# Designing a minibinder against a NusA N-terminal domain

A phenylalanine near the end of the target chain marks one edge of this binding site, which continues across a largely hydrophobic helical surface with charged residues along its rim. The target is a NusA N-terminal domain-containing protein from Bacillota, and the sequence shown may be just one domain of it. All structures and binding outcomes here are computed predictions, not measurements.

Target sequence: MTKEFRVILDALHVLEHDKGISRDVIVEAIEAALVSAYKRNFNQAQNVRVELNLENGSIRVFARKDVVDQVFDSRLEISLDEAHKLNPVYKTGDVVELEVTPKDFGRIAAQTAKRPTVVAPNW

Starting binder, 66 residues: SSSSSFARLFALALAKVLRKLKRRYGPSDEDIKKLLKELLKAFADFFGLDPEEVEEFQDEIDDVLD

The binder approaches the target with its first two helices and the loop between them. Each design applies one or more edits to the template, meaning the best binder so far.

## 1. L14Y

Binder L14, in the first helix, packs against target I30 and A33. With tyrosine there, predicted affinity decreases sharply, and the model cannot place the binder with confidence. A large ring with a polar tip probably does not fit the space that leucine fills between the helices.

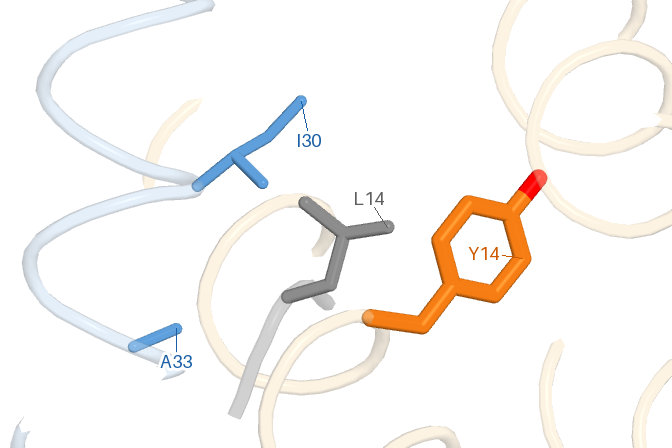
L14Y is shown beside target I30 and A33, with the old side chain in gray, the new one in orange and target residues in blue. The close-ups each come from a single predicted structure, whose polar contacts are dashed; the discussion ignores those that don't recur across predictions.

## 2. V17I + F47Y

Binder V17 rests on target A29, while F47, in the binder's second helix, touches target G106. Predicted affinity decreases, and no reliable pose emerges. Both edits add bulk opposite very small residues, so crowding is plausible, but either one could be responsible.

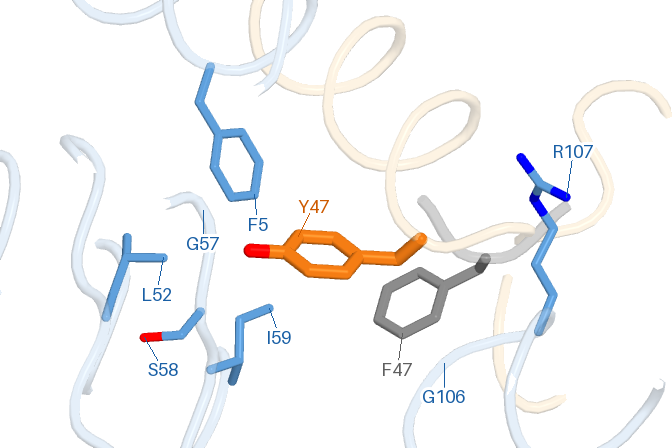
F47Y, with the variant laid onto the earlier pose, is shown among target F5, L52, I59, G106 and R107.

## 3. F6V + L9K

Binder F6 sits among target L34, A37, Y38, N41 and F105. One turn along, binder L9 lies against target A37 and R40. The pair brings a large decrease in predicted affinity and leaves the binding mode uncertain. Valine would fill much less of the pocket, and lysine would put a positive charge beside the target's arginine. Their effects cannot be separated.

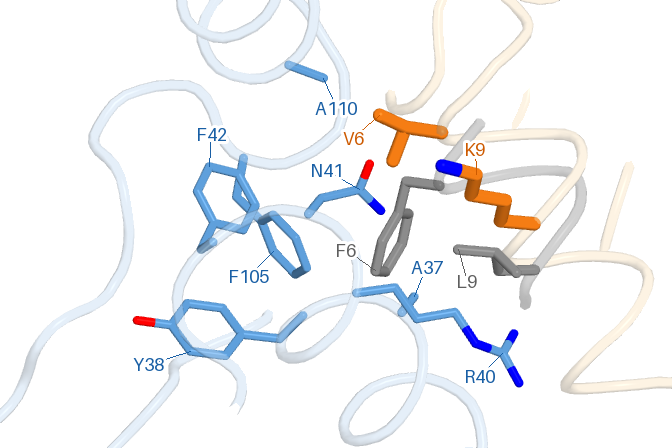
F6V and L9K are shown with target A37, Y38, R40, N41, F42 and F105.

## 4. F6Y + L21Q

Binder F6 gains a hydroxyl in its pocket beside target Y38 and F105. Binder L21, which only grazes target V25, I26 and A29, becomes glutamine. Predicted affinity decreases steeply, with no dependable pose to inspect. Each edit brings a polar group to a mostly nonpolar surface, where it may shed water without finding a hydrogen-bond partner.

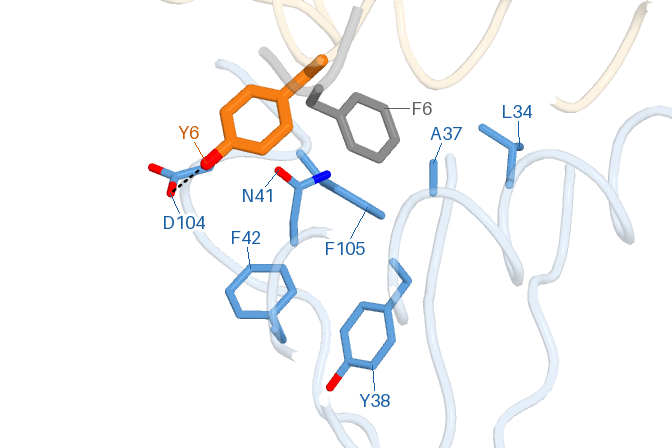
F6Y is shown with target L34, A37, Y38, N41, F42 and F105.

## 5. L14V + G26N

Binder L14 contacts target I30 and A33, and G26, in the binder's loop, makes a backbone hydrogen bond to target K19. This design decreases predicted affinity, and its placement is unresolved. Valine may fall short of the surface that leucine reaches, or the loop may need glycine's flexibility.

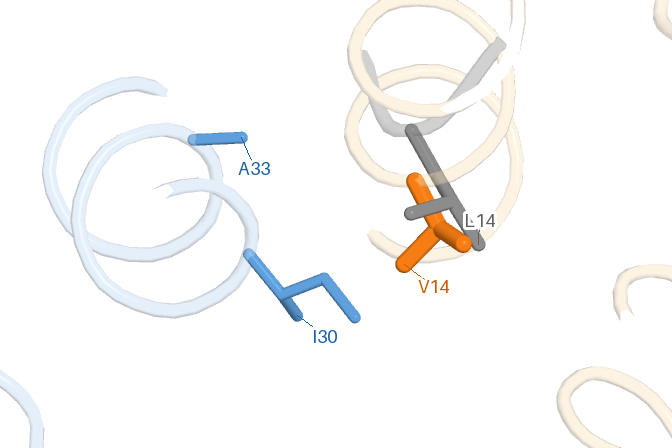
L14V is shown opposite target I30 and A33.

## 6. F6Q

Glutamine replaces the binder ring that packs against target L34, A37, Y38, N41 and F105. Predicted affinity decreases greatly, and the model finds no convincing complex. Because this edit stands alone, the loss belongs to position 6. A flexible, polar amide is presumably a poor substitute for a broad hydrophobic ring in a pocket lined with aromatics.

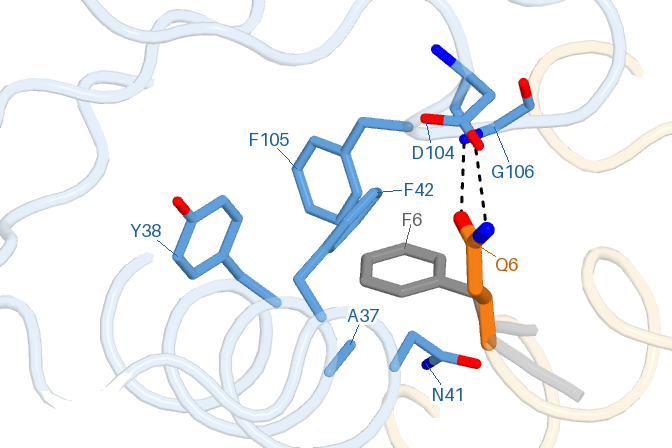
F6Q is shown with target A37, Y38, N41, F42 and F105.

## 7. S3M + S5R

Near the start of the first helix, binder S3 has no steady target contact and S5 hydrogen-bonds to target N41. Predicted affinity increases, and both edits enter the template. Binder M3 now packs against target D104 and F105, while R5 keeps a bond to N41 and adds one to the backbone of target R40. The longer side chains appear to reach surface that serine cannot, though neither edit can take the credit alone.

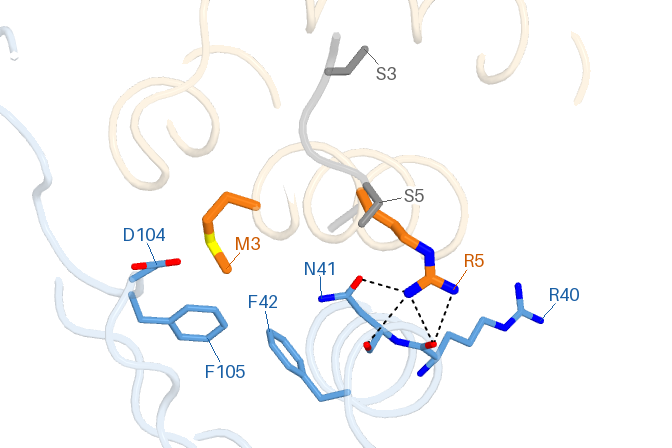
S3M and S5R are shown with target R40, N41, F42, D104 and F105.

## 8. L9M + L39A

In the new template, binder L9 touches target A37, R40 and N41, and L39, in the second helix, packs on target I8 and I30. The result is a large decrease in predicted affinity, without a trustworthy pose. Methionine is a fairly conservative replacement, whereas alanine removes most of a hydrophobic side chain. A cavity at position 39 is therefore the likelier cause, although it is not tested alone.

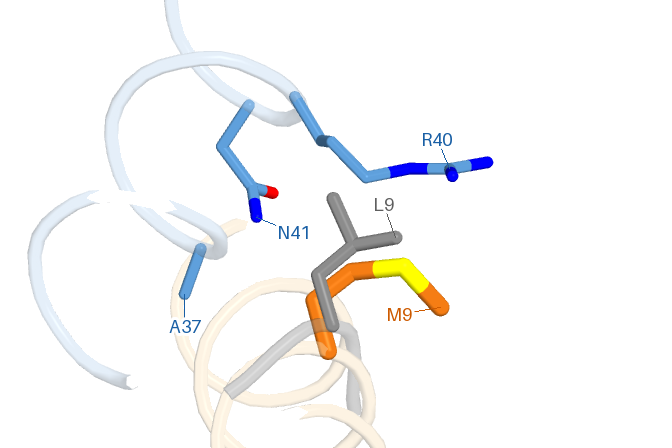
L9M is shown beside target A37, R40 and N41.

## 9. L21T

Binder L21 now packs against target V25. Threonine in its place decreases predicted affinity. The new residue only brushes V25, and elsewhere binder F43 loses target F5 while L14 gains target A29. A shorter, partly polar side chain probably covers this hydrophobic edge less well.

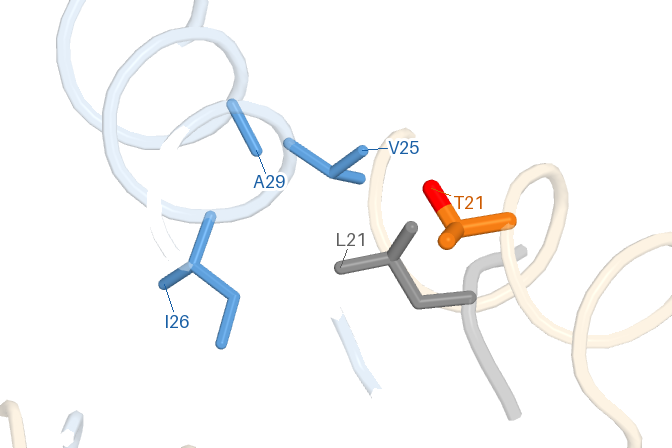
L21T is shown near target V25, I26 and A29.

## 10. P27E

P27, in the binder's loop, leans on target I21. With glutamate, predicted affinity stays about the same, and the template is kept. E27 has no steady contact, and the second helix trades partners: it gains packing on target V7, A11 and V14 and loses some on E4, F5 and I30. These changes may offset each other, and the proline contact seems dispensable.

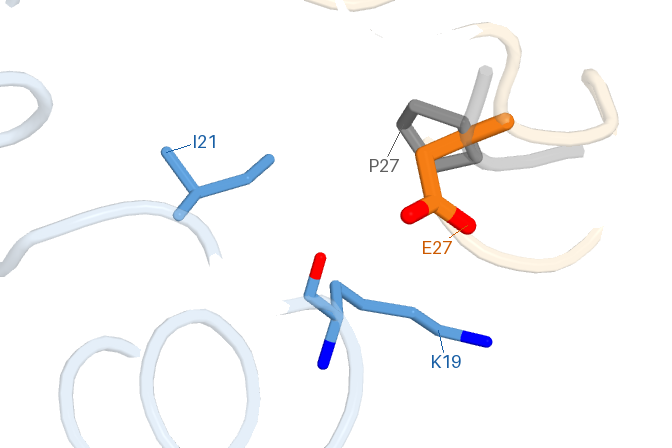
P27E is shown near target K19 and I21.

## 11. R5Y + F10Y

Binder R5 hydrogen-bonds to target N41 and the backbone of R40, and binder F10 packs against target I30, A33 and L34. A steep decrease in predicted affinity follows, and the pose becomes uncertain. Tyrosine at 5 may be unable to reproduce arginine's bonds, and tyrosine at 10 would press a hydroxyl into a nonpolar patch. Either could account for the loss.

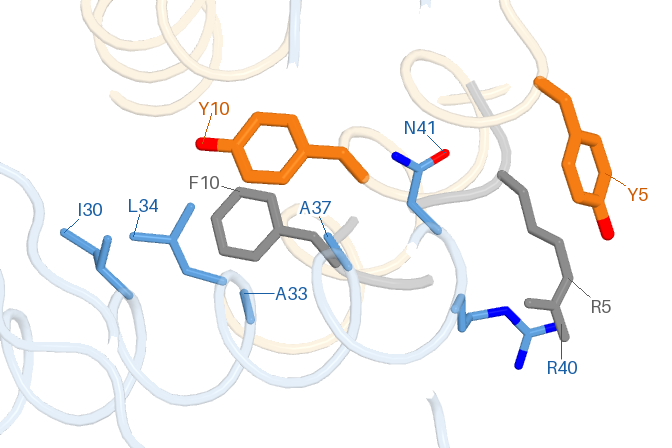
R5Y and F10Y are shown with target I30, A33, L34, A37, R40 and N41.

## 12. L21I

Binder L21, packed on target V25, is exchanged for its isomer. Predicted affinity increases, and the edit is carried forward. The binder's isoleucine touches target I26 as well as V25. Threonine branches at the same carbon yet fares worse, which suggests that the position needs hydrophobic bulk as well as a suitable shape.

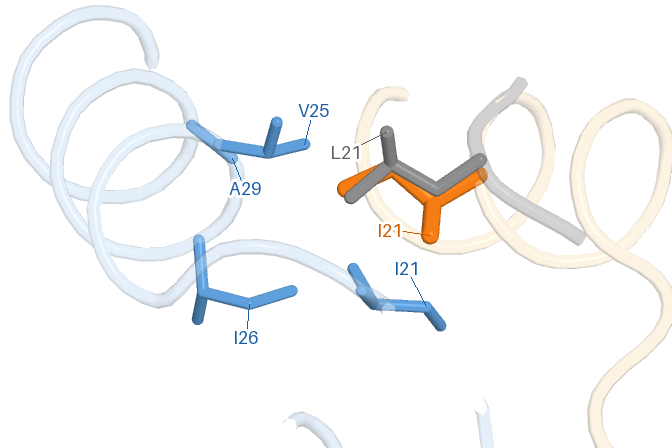
L21I is shown with target I21, V25, I26 and A29.

## 13. I32T

Binder I32, early in the second helix, makes no steady contact with the target. Threonine increases predicted affinity and joins the template. T32 itself only skims target K19 and I21, but its surroundings rearrange. Binder D29 forms a salt bridge with target K19, and binder L14 and L35 gain target A29 and V14, respectively. Contacts with target I26 are lost, as is that between binder P27 and target I21. The benefit is probably indirect, with a smaller residue letting the loop settle differently.

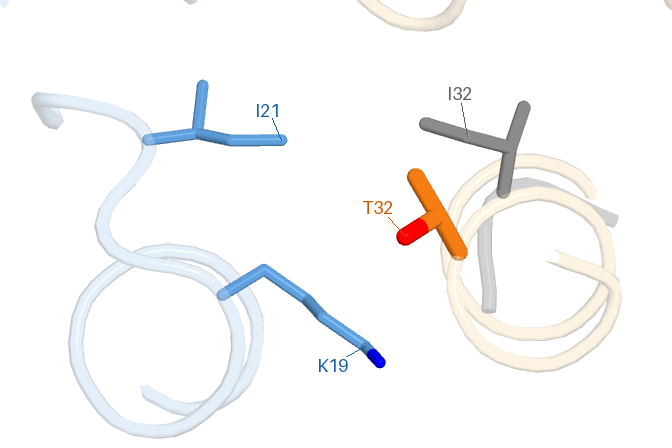
I32T, with the old binder laid onto the new pose, is shown near target K19 and I21.

## 14. F6E + F46L

Binder F6 fills its pocket, which now includes target F42. Binder F46 packs on target E4, F5, I8, G57 and I108, and its backbone bonds to target R107. Predicted affinity decreases sharply, and the pose shifts. E6 has no steady contact, binder M3 leaves target D104 and F105, and L46 retains only target E4, F5 and I8. A charge in the aromatic pocket is a likely cause, consistent with F6Q, but the smaller residue at 46 may contribute.

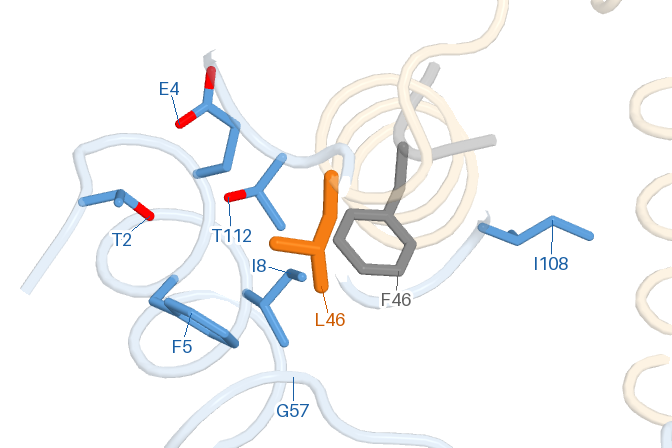
F46L is shown with target E4, F5, I8, G57 and I108.

## 15. D31S

Binder D31, in the second helix, forms a salt bridge with target K19. Serine leaves predicted affinity essentially unchanged and is not adopted. S31 hydrogen-bonds to the same lysine and binder T32 packs against it, while binder F46 loses its backbone bond to target R107. A neutral partner seems sufficient here, perhaps because binder D29 also offers a negative charge.

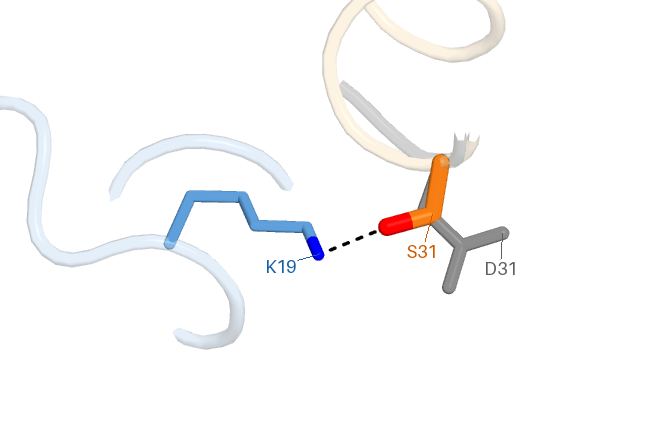
D31S is shown beside target K19.

## 16. L14K + F46Y

Binder L14 covers target A29, I30 and A33, and F46 occupies the pocket around target F5, I8 and I108. Together the edits cause a large decrease in predicted affinity. Y46 keeps most of the ring's packing and hydrogen-bonds to the backbone of target G57. K14 makes no steady contact, and binder R5 and F6 lose target N41 and Y38, respectively. The lysine is the stronger suspect, since it replaces snug nonpolar packing with a charge, but it is not isolated.

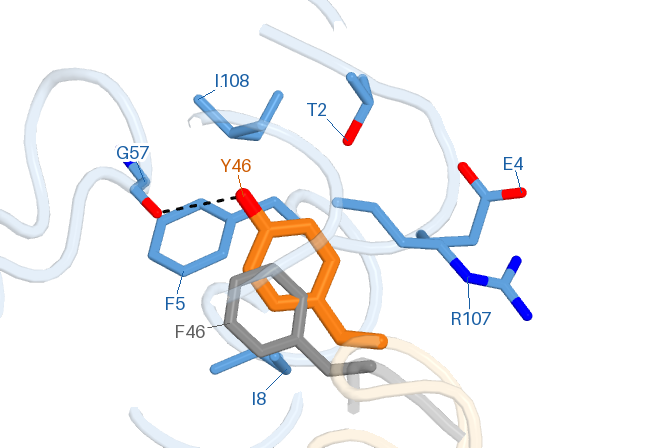
F46Y is shown with target E4, F5, I8, G57, R107 and I108.

## 17. F6K + Y25Q

Binder F6 lies in the pocket beside target Y38, F42 and F105. At the other end of the first helix, binder Y25 packs on target I21 and hydrogen-bonds to the backbone of G20. Predicted affinity decreases greatly, and the binder has no reliable placement. Lysine probably suits the pocket no better than glutamine or glutamate, and losing the ring at 25 may add to the cost.

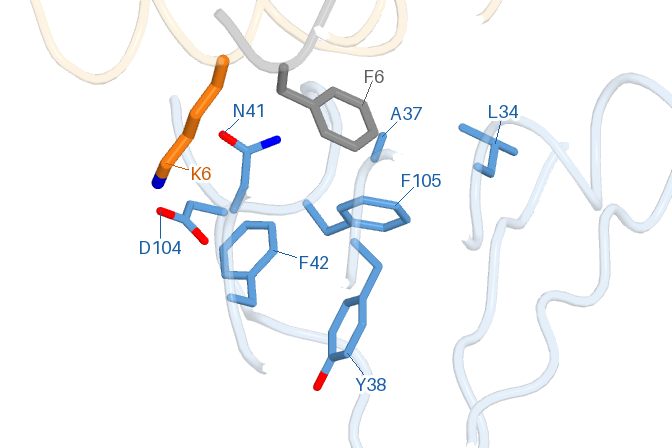
F6K is shown with target L34, A37, Y38, N41, F42 and F105.

## 18. Y25R + D29E

Binder Y25 contacts target G20 and I21, while D29, in the loop, pairs with target K19. The design shows a steep decrease in predicted affinity and a shifted pose. R25 only grazes target K19 and I21, and E29 has no steady partner. Binder L35 loses target V14 and K19, and L36 loses target L15. Arginine may be repelled by the lysine, and the longer glutamate may miss the salt-bridge geometry despite keeping the charge.

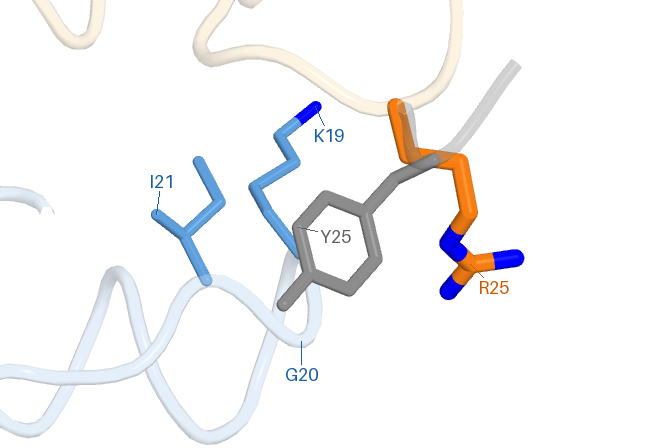
Y25R is shown with target K19, G20 and I21.

## 19. L9D + F57L

Binder L9 lies against target A37, R40 and N41, whereas F57, in the third helix, has no steady target contact. Predicted affinity increases, and both edits are kept. D9 still packs on A37 and R40, and it adds a salt bridge to R40 and a hydrogen bond to N41. Binder R5 gives up its hydrogen bonds, F46 loses its backbone bond to target R107, and L57 remains off the interface. An aspartate matching this polar rim is the likeliest explanation, although F57L could act through the binder's fold.

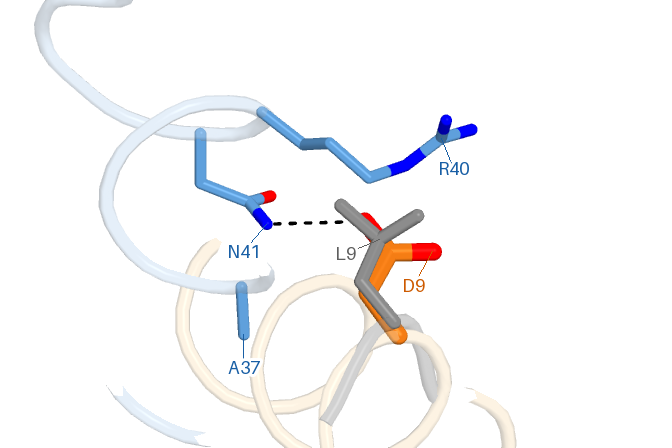
L9D is shown with target A37, R40 and N41.

## The resulting binder

Design 19 is the best overall, carrying S3M + S5R + L9D + L21I + I32T + F57L. Its modelled interface is confident, and its predicted affinity is far higher than that of the starting binder.

Final sequence: SSMSRFARDFALALAKVLRKIKRRYGPSDEDTKKLLKELLKAFADFFGLDPEEVEELQDEIDDVLD

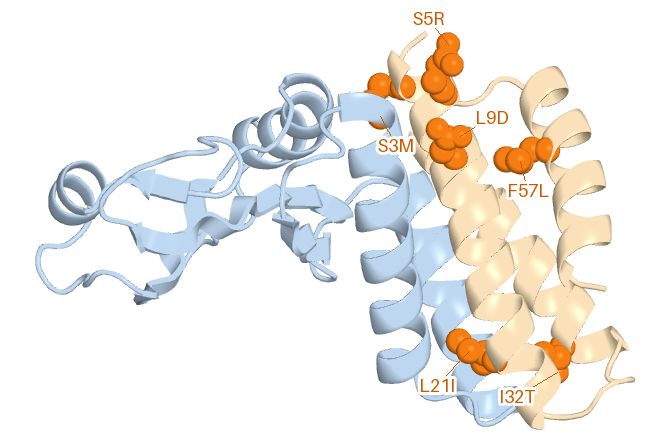
The whole final complex is shown with the target in pale blue, the binder in pale orange and the side chains that differ from the start as orange spheres.

## What the target wants from a binder

The predictions favor a hydrophobic center. Binder position 6 calls for phenylalanine in the pocket formed by target L34, A37, Y38, F42 and F105. Every design that replaces it fares much worse, though only glutamine is tested alone. Binder F10 and L14 cover the patch around target I30 and A33, and leucine at 14 is preferred to the much larger tyrosine. At binder position 21, isoleucine does best against target V25. On the second helix, binder L35, L39, F43 and F46 cover the nonpolar surface around target F5, I8 and L15, although none is edited in isolation.

At the rim, the predictions favor polar partners: aspartate at binder position 9 for target R40 and N41, and D29 with aspartate or serine at 31 for target K19. They also support tyrosine at binder position 25 and threonine at 32, along with methionine at 3 and arginine at 5 as a pair. Position 27 tolerates glutamate.

The changes to avoid are charges or unpaired polar groups at binder positions 6, 10 and 14, and trimming of the central hydrophobic side chains. Positive charges facing target K19 or R40 also look unfavorable, though that evidence comes only from paired edits.